The starting design is a 74-residue minibinder that lays two helices against SarZ, an HTH-type transcriptional regulator from Tissierella.

Target sequence: MDAVEFKNQLMDLMRDVSVNMGTTFIPIINKYDLTIIQTQILREIKDNKDHSIGSLAKMMSIQSGNTSSMCKQLEKKGYLQRHRDKSDERVVKIALTDKGLSTIDEIDNTLKERYSSIFSSEDPDNLRAIIFGLQNLKDLLIRMNQV

Starting design: DLAVYFLLLQFGAYLEVAEAALNAGDKKAFEAFKRQLDDLADIIKDKVDSSDDKEAKKQYKELIKLYEEVLKKA

The two are predicted to dock like this:
């Protein structure tokens, strides 16, 4: 398999994956007036309490300006709060509100309930193989980007 | 940057679903995917504006033109 054949097969597969992830997850999060990217922001803040706009932008691979704008929108919706760091006023810190925390928990519970049957019957080794394959793809693409 | 090309692919895929939803009269699905497209458009724009990647800029402009055409139908 050469680079062109690999690229074509990968792009076709990734298009199908993107469509199916969207049709699976977007209806669930749309109830909360959230996009996939906004939901990932809230989840990242839940998992890592010591985020600034800058550290979140780096973690999400999104420009700081877009990250700031999306966080402003999420604050307006009541999902998070922004404040300046006491030790460095140039740093904007972010934290989930109670509404933000409960919303992520509600989304997680909906996913668990809806897909518990599928995931309980799924081979755990298959799930690990999917994640491992994506890690290998990431490493390959990083090498290709450096040529 | 390969990251921007995956975002462009994701935009194209969601645009296809949004247009299909619009053609089927599924206004709720159309609006849900439109929200995703608006977010992606902003992120991709910032990446292409901060880059000298002419091909990424071209693909972005083409996809935005297609998106605008879909919006006119709505």

The binder's first helix runs along the target from L141, M11 and M14 past R15 and V19 to G22 and I26. Its second helix crosses the target's I26, N30, T35, I37 and M70 and reaches S61, I62, Q63 and N66. All structures here are computed, as is every verdict on whether a change helps or hurts binding; nothing is measured. Each mutant is built from and compared with the template, meaning the best design so far.

## F33Y

Is the F33Y mutant predicted to outperform the template at binding? Yes, it does, and it becomes the template. On the binder's second helix, F33 rests against the target's G22, T23 and I26. Tyrosine keeps the ring against I26 and adds a hydrogen bond to the backbone of T23. The likely benefit is that its hydroxyl finds a polar partner without sacrificing the aromatic contact.

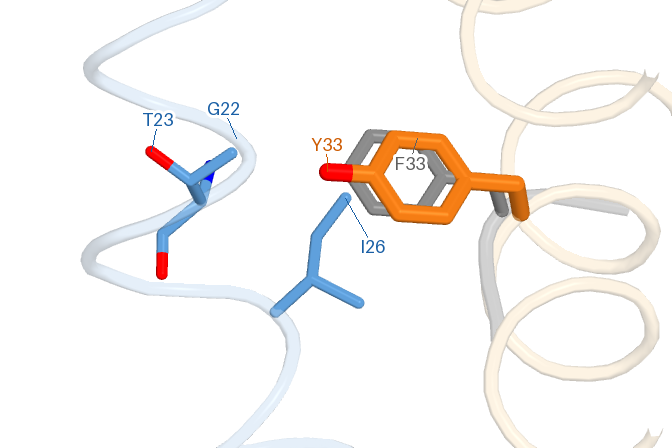
F33Y beside the target's G22, T23 and I26, with the old side chain gray, the new one orange and target residues blue. Here and below, any dashes link polar atoms that lie close in one sampled model; the description keeps to bonds found in a majority of the models.

## Q10T+D39F+K47V

Is there any predicted binding penalty from Q10T+D39F+K47V? Yes, a large one. In the second helix, phenylalanine at 39 spreads over the target's T35, I37, Q38 and M70 but loses the aspartate's hydrogen bond to T35. Valine at 47 gives up the bond to the target's S61 backbone, while position 10 only grazes the target's S18 either way. Added nonpolar contact may be poor compensation for lost hydrogen bonds, though no single change can be blamed.

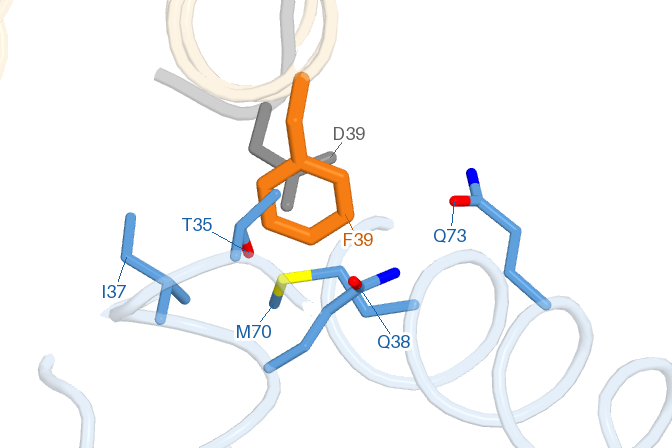
D39F with the target's T35, I37, Q38, M70 and Q73.

## K47Y

Does the K47Y mutant come out better, worse or tied in predicted binding? Worse. The binder's K47 hydrogen-bonds to the backbone of S61, in a target loop, whereas tyrosine merely brushes S61 and Q63. A flexible lysine probably reaches that backbone in a way a rigid ring cannot, and the valine tried earlier also misses it.

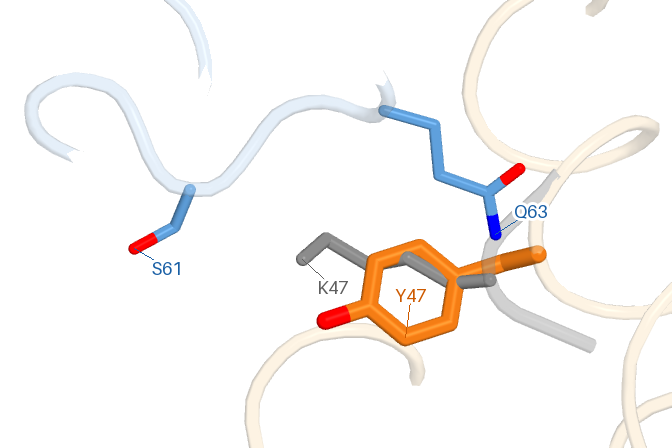
K47Y near the target's S61 and Q63.

## A13Q

Is the A13Q mutant expected to be a stronger binder? No, a weaker one. In the first helix, A13 sits lightly by the target's R15 and V19, and glutamine presses against both. Elsewhere, the binder's Y14 loses the target's I36 and its L40 loses the target's I37. The longer side chain may crowd this spot and disturb the fit farther along.

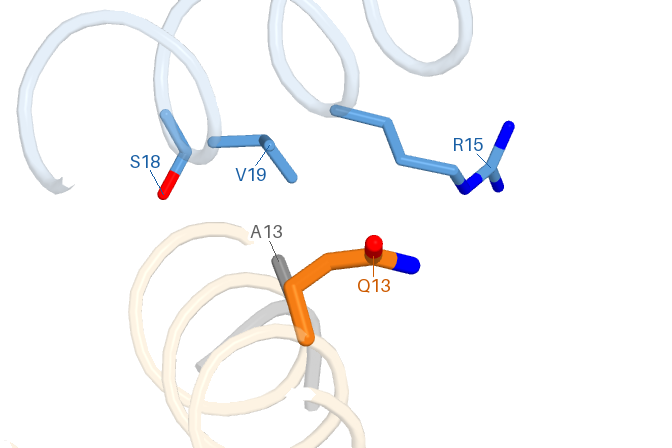
A13Q facing the target's R15, S18 and V19.

## E16D

Does E16D weaken or strengthen the modelled association with the target? It does neither. Glutamate and aspartate at this first-helix position both form a salt bridge with the target's R15. The negative charge seems to matter more than the length of the side chain carrying it. The template keeps E16.

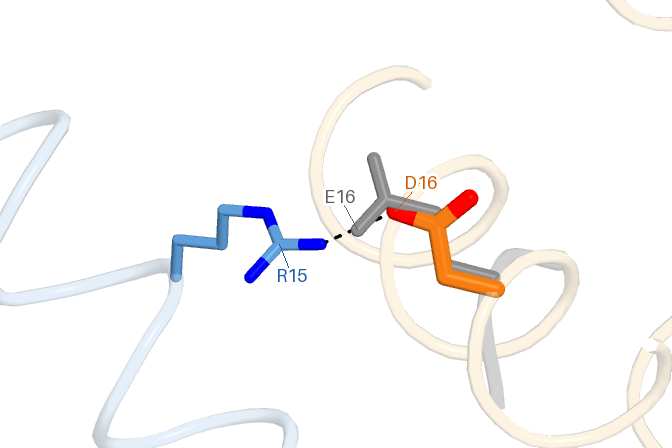
E16D next to the target's R15.

## L9M

Does the L9M mutant beat the template in predicted binding? No, they perform alike, and L9 stays. This first-helix leucine lies against the target's M11 and R15. Methionine also reaches the target's M14, while the binder's L40 slips off the target's I37. Either nonpolar side chain appears to suit this methionine-rich patch.

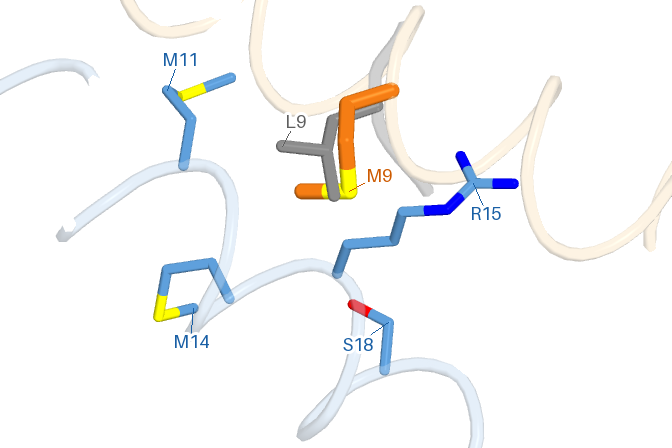
L9M among the target's M11, M14, R15 and S18.

## A32N

Does A32N carry a predicted cost in binding? Yes, it does. Alanine and asparagine at this second-helix position both touch the target's N30, and the new amide gains no hydrogen bond to it. A polar group left without a partner could be unfavorable, but the contacts offer no clear explanation.

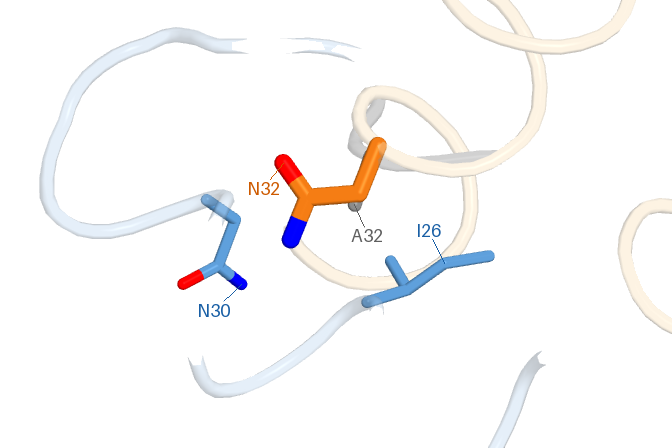
A32N beside the target's I26 and N30.

## Q10N+Y14T+D46N

Is the computed verdict on Q10N+Y14T+D46N better, worse or a tie? Worse. The binder's Y14 covers the target's G22, I26 and I36, and threonine makes no lasting contact in its place. Asparagine at 46 keeps the hydrogen bond to the target's N66 but lies against that residue instead of Q63. Position 10 stays at the fringe of the target's S18. The missing ring is the likeliest cause, though this mutant does not isolate it.

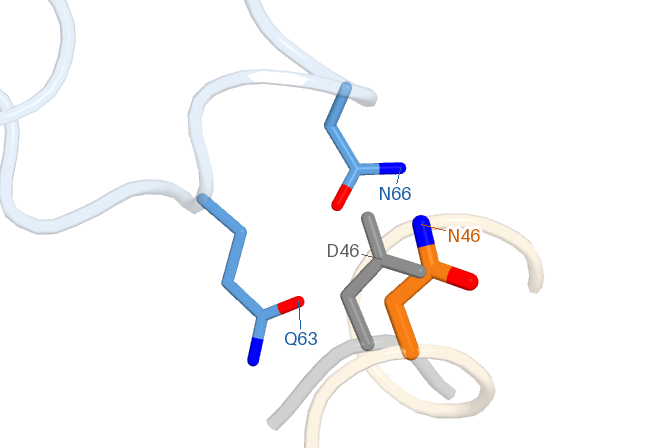
D46N with the target's Q63 and N66.

## D1E+V17A+I43L

Is D1E+V17A+I43L predicted to bind more strongly? No, it is far weaker. In the second helix, I43 nestles among the target's I37, I62 and M70, of which leucine retains only I62. The binder's nearby D39 and D42 also lose contacts with the target's M70 and N66, respectively. Alanine at 17 drops a faint contact with the target's V19, and position 1 remains marginal. Side-chain shape at 43 may matter, but the three effects cannot be separated.

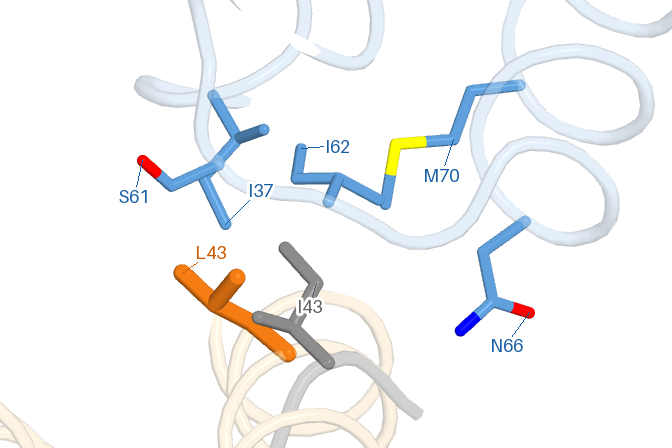
I43L amid the target's I37, S61, I62, N66 and M70.

## E16Y

Does E16Y loosen or tighten the predicted association? It loosens it. The binder's salt bridge to the target's R15 disappears, and tyrosine hardly reaches that arginine. Since aspartate keeps the bridge and ties with the template, the loss of negative charge is a reasonable explanation.

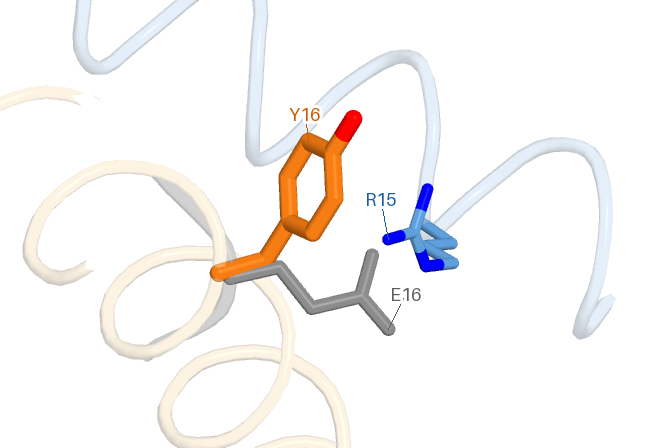
E16Y opposite the target's R15.

## Y14T

Is the Y14T mutant expected to outperform the template? No, it falls far short. On its own, this first-helix change removes the contacts with the target's G22, I26 and I36. Glycine has no side chain, so it leaves a surface that a broad ring can cover and threonine is presumably too short to reach. The contacts do not show why the earlier triple mutant containing Y14T suffers less.

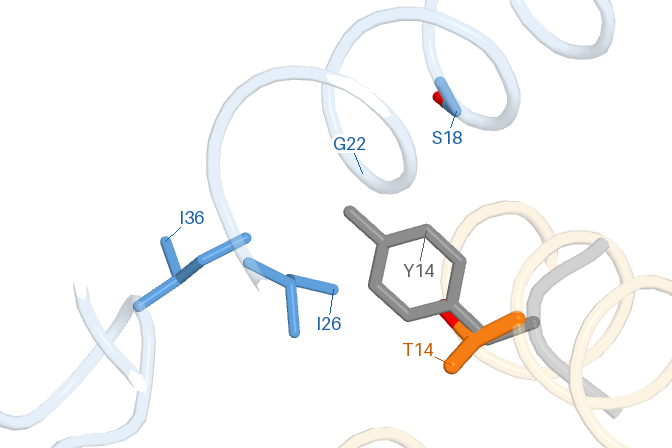
Y14T over the target's S18, G22, I26 and I36.

## I43D

Any penalty in modelled binding from I43D? Yes, a heavy one. Aspartate abandons the target's I37, I62 and M70 and only skims N66, and the binder's L40 loses the target's I37 as well. These nonpolar side chains offer a charge nothing to pair with, so aspartate probably does better staying in water.

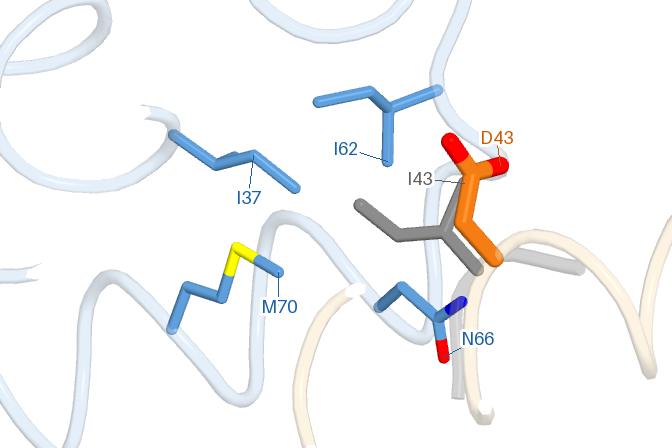
I43D with the target's I37, I62, N66 and M70.

## Q36Y

Is predicted binding better, worse or level with Q36Y? Much worse. In the second helix, Q36 lies against the target's I26 and T35 and hydrogen-bonds to the backbone of the target's I36. Tyrosine loses that bond and leans on the target's I36 and I37 instead. The binder's L40 and I43 both come off I37, and its Y14 shifts contacts, suggesting that the bulky ring displaces its neighbors.

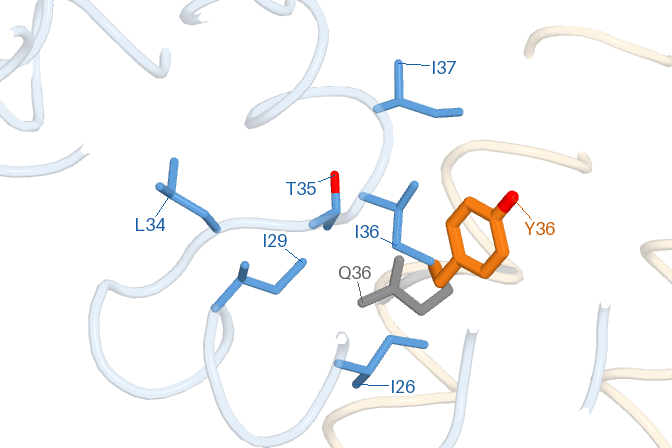
Q36Y near the target's I26, I29, L34, T35, I36 and I37.

## Q36N

Is the Q36N mutant a stronger binder by prediction? Yes, far stronger, and it becomes the template, with Y33 retained. Asparagine makes the same contacts as glutamine: the target's I26 and T35, and the hydrogen bond to its I36 backbone. These alone do not explain so large a gain. One inference, consistent with the tyrosine result, is that space is tight and a shorter amide makes the bond with less strain.

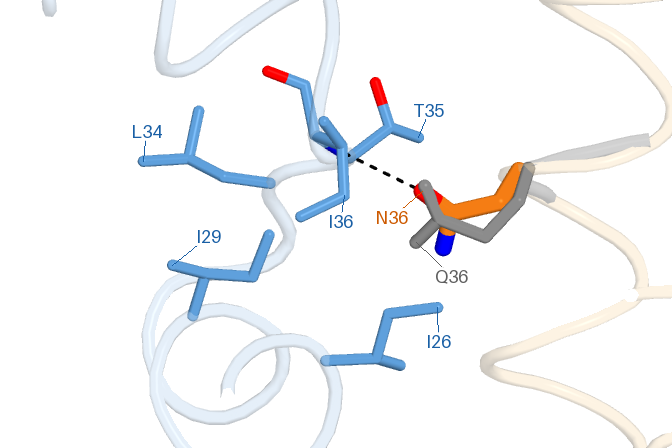
Q36N near the target's I26, I29, L34, T35 and I36.

## Y5F+Q10K+R35Q

Does Y5F+Q10K+R35Q weaken or strengthen the computed association? Neither, so the template stands. In the first helix, phenylalanine at 5 settles more firmly on the target's M11, and lysine at 10 only grazes its S18. In the second, glutamine at 35 gives up the arginine's hydrogen bond to the target's N30 and salt bridge with the target's D33. Those polar links may be worth little, or a gain elsewhere may offset their loss.

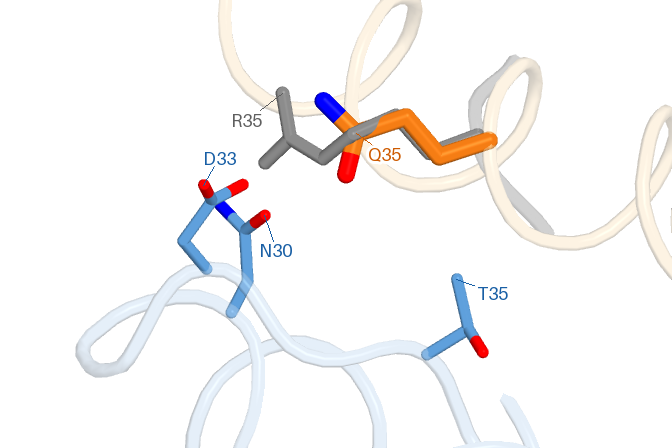
R35Q beside the target's N30, D33 and T35.

## L2A+A13F+D42N

Does L2A+A13F+D42N outdo the template in predicted binding? No, it does far worse. Alanine at 2 loses its hold on the target's L141, and phenylalanine at 13 pushes against the target's R15 and S18. The binder's F6 also leaves L141, and its L9 leaves the target's M14 and R15. Position 42 keeps its backbone hydrogen bond to the target's N66. The first helix seems to be unseated, which would fit the crowding suspected with A13Q, though L2A could contribute too.

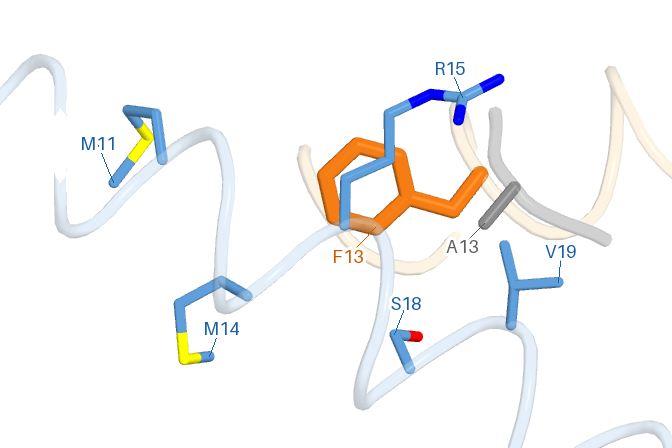
A13F facing the target's M11, M14, R15, S18 and V19.

## F6M+Y33D+K47Y

Is a binding penalty expected from F6M+Y33D+K47Y? Yes, a severe one. Methionine at 6 keeps the target's M11 and M14 but misses L141. Aspartate at 33 loses the tyrosine's hydrogen bonds to the target's G22 and T23 backbone and most of its contact with I26. Tyrosine at 47 again forfeits the bond to the target's S61. K47Y is unfavorable alone, and the other two changes plausibly add to the damage in unknown shares.

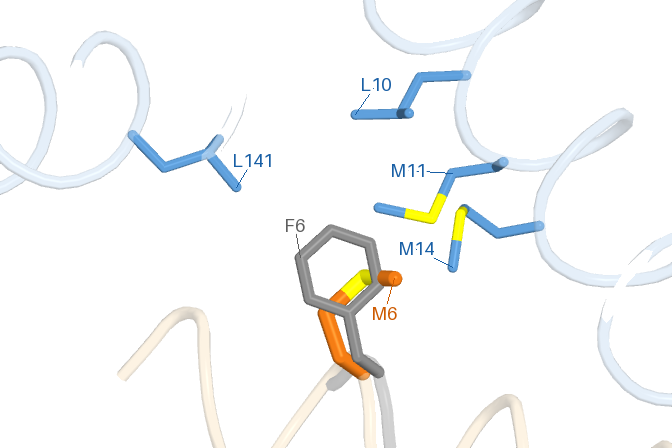
F6M among the target's L10, M11, M14 and L141.

## I43T

Does the I43T mutant rate better, worse or even in modelled binding? Worse. Threonine is branched like isoleucine but smaller and more polar, and it makes only slight contact with the target's I37, I62, N66 and M70. The drop is milder than with aspartate, which fits a site that prefers to be filled by a nonpolar group and tolerates charge poorly.

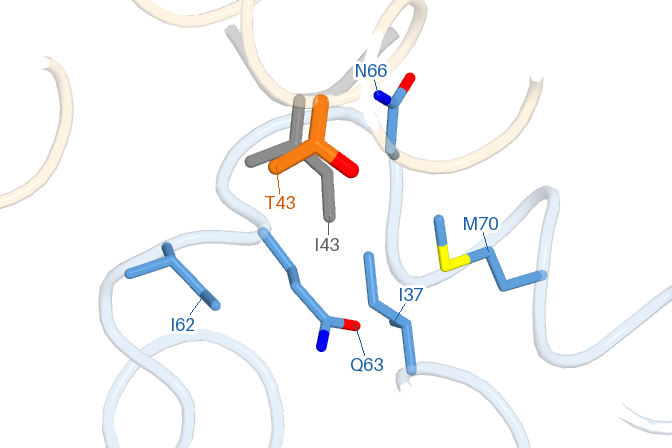
I43T amid the target's I37, I62, Q63, N66 and M70.

## L9V+R35A+D46G

Is L9V+R35A+D46G predicted to be a stronger binder? Yes, and all three changes are kept. Valine at 9 preserves contact with the target's M11, M14 and R15. Alanine at 35 sheds the polar links to the target's N30 and D33, and glycine at 46 sheds the hydrogen bond to its N66. Meanwhile, the binder's F6 gains the target's L10, and its S50 forms a hydrogen bond to the target's Q63. Smaller side chains may let the helices settle more comfortably, but no one change can take the credit.

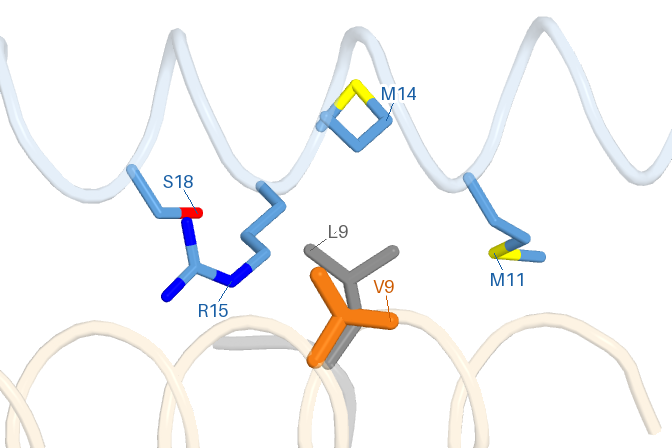
L9V among the target's M11, M14, R15 and S18.

## The resulting design

The best design overall is L9V+F33Y+R35A+Q36N+D46G. It is predicted to bind far better than the starting design, and its interface is modelled with confidence.

Final sequence: DLAVYFLLVQFGAYLEVAEAALNAGDKKAFEAYKANLDDLADIIKGKVDSSDDKEAKKQYKELIKLYEEVLKKA

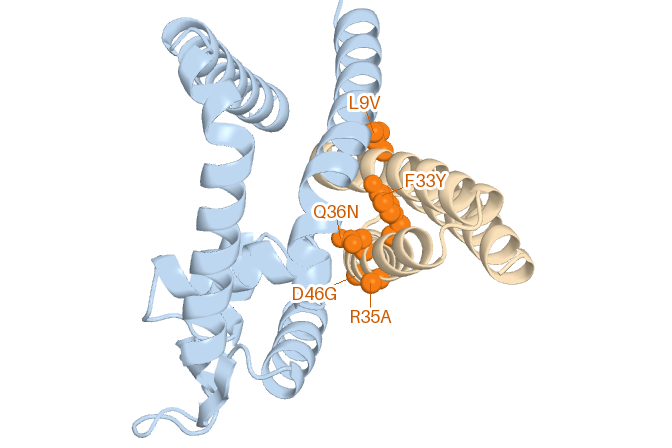
The whole final complex, with the target pale blue, the binder pale orange and side chains that differ from the start shown as orange spheres.

## What does this target want from a binder?

On the binder's first helix, the predictions favor a large ring at 14 over the target's G22 and I26, an acid at 16 for its R15, and a small residue at 13. Position 9 accepts several nonpolar side chains. L2 and F6 cover the target's L141 and appear worth keeping, although neither is tested alone.

On the second helix, they favor tyrosine at 33 and asparagine at 36, both hydrogen-bonded to the target's backbone, and isoleucine at 43 against its I37, I62 and M70. Lysine at 47 supplies another bond, to the target's S61 backbone. Alanine suits 32, and D39 retains its bond to the target's T35. The polar links from 35 and 46 appear dispensable, at least in the combination tried.

The predictions argue against added bulk at 13 or 36, shrinking Y14, removing the charge at 16, placing a polar or charged group at 43, and trading a hydrogen bond to the target's backbone for a larger nonpolar surface.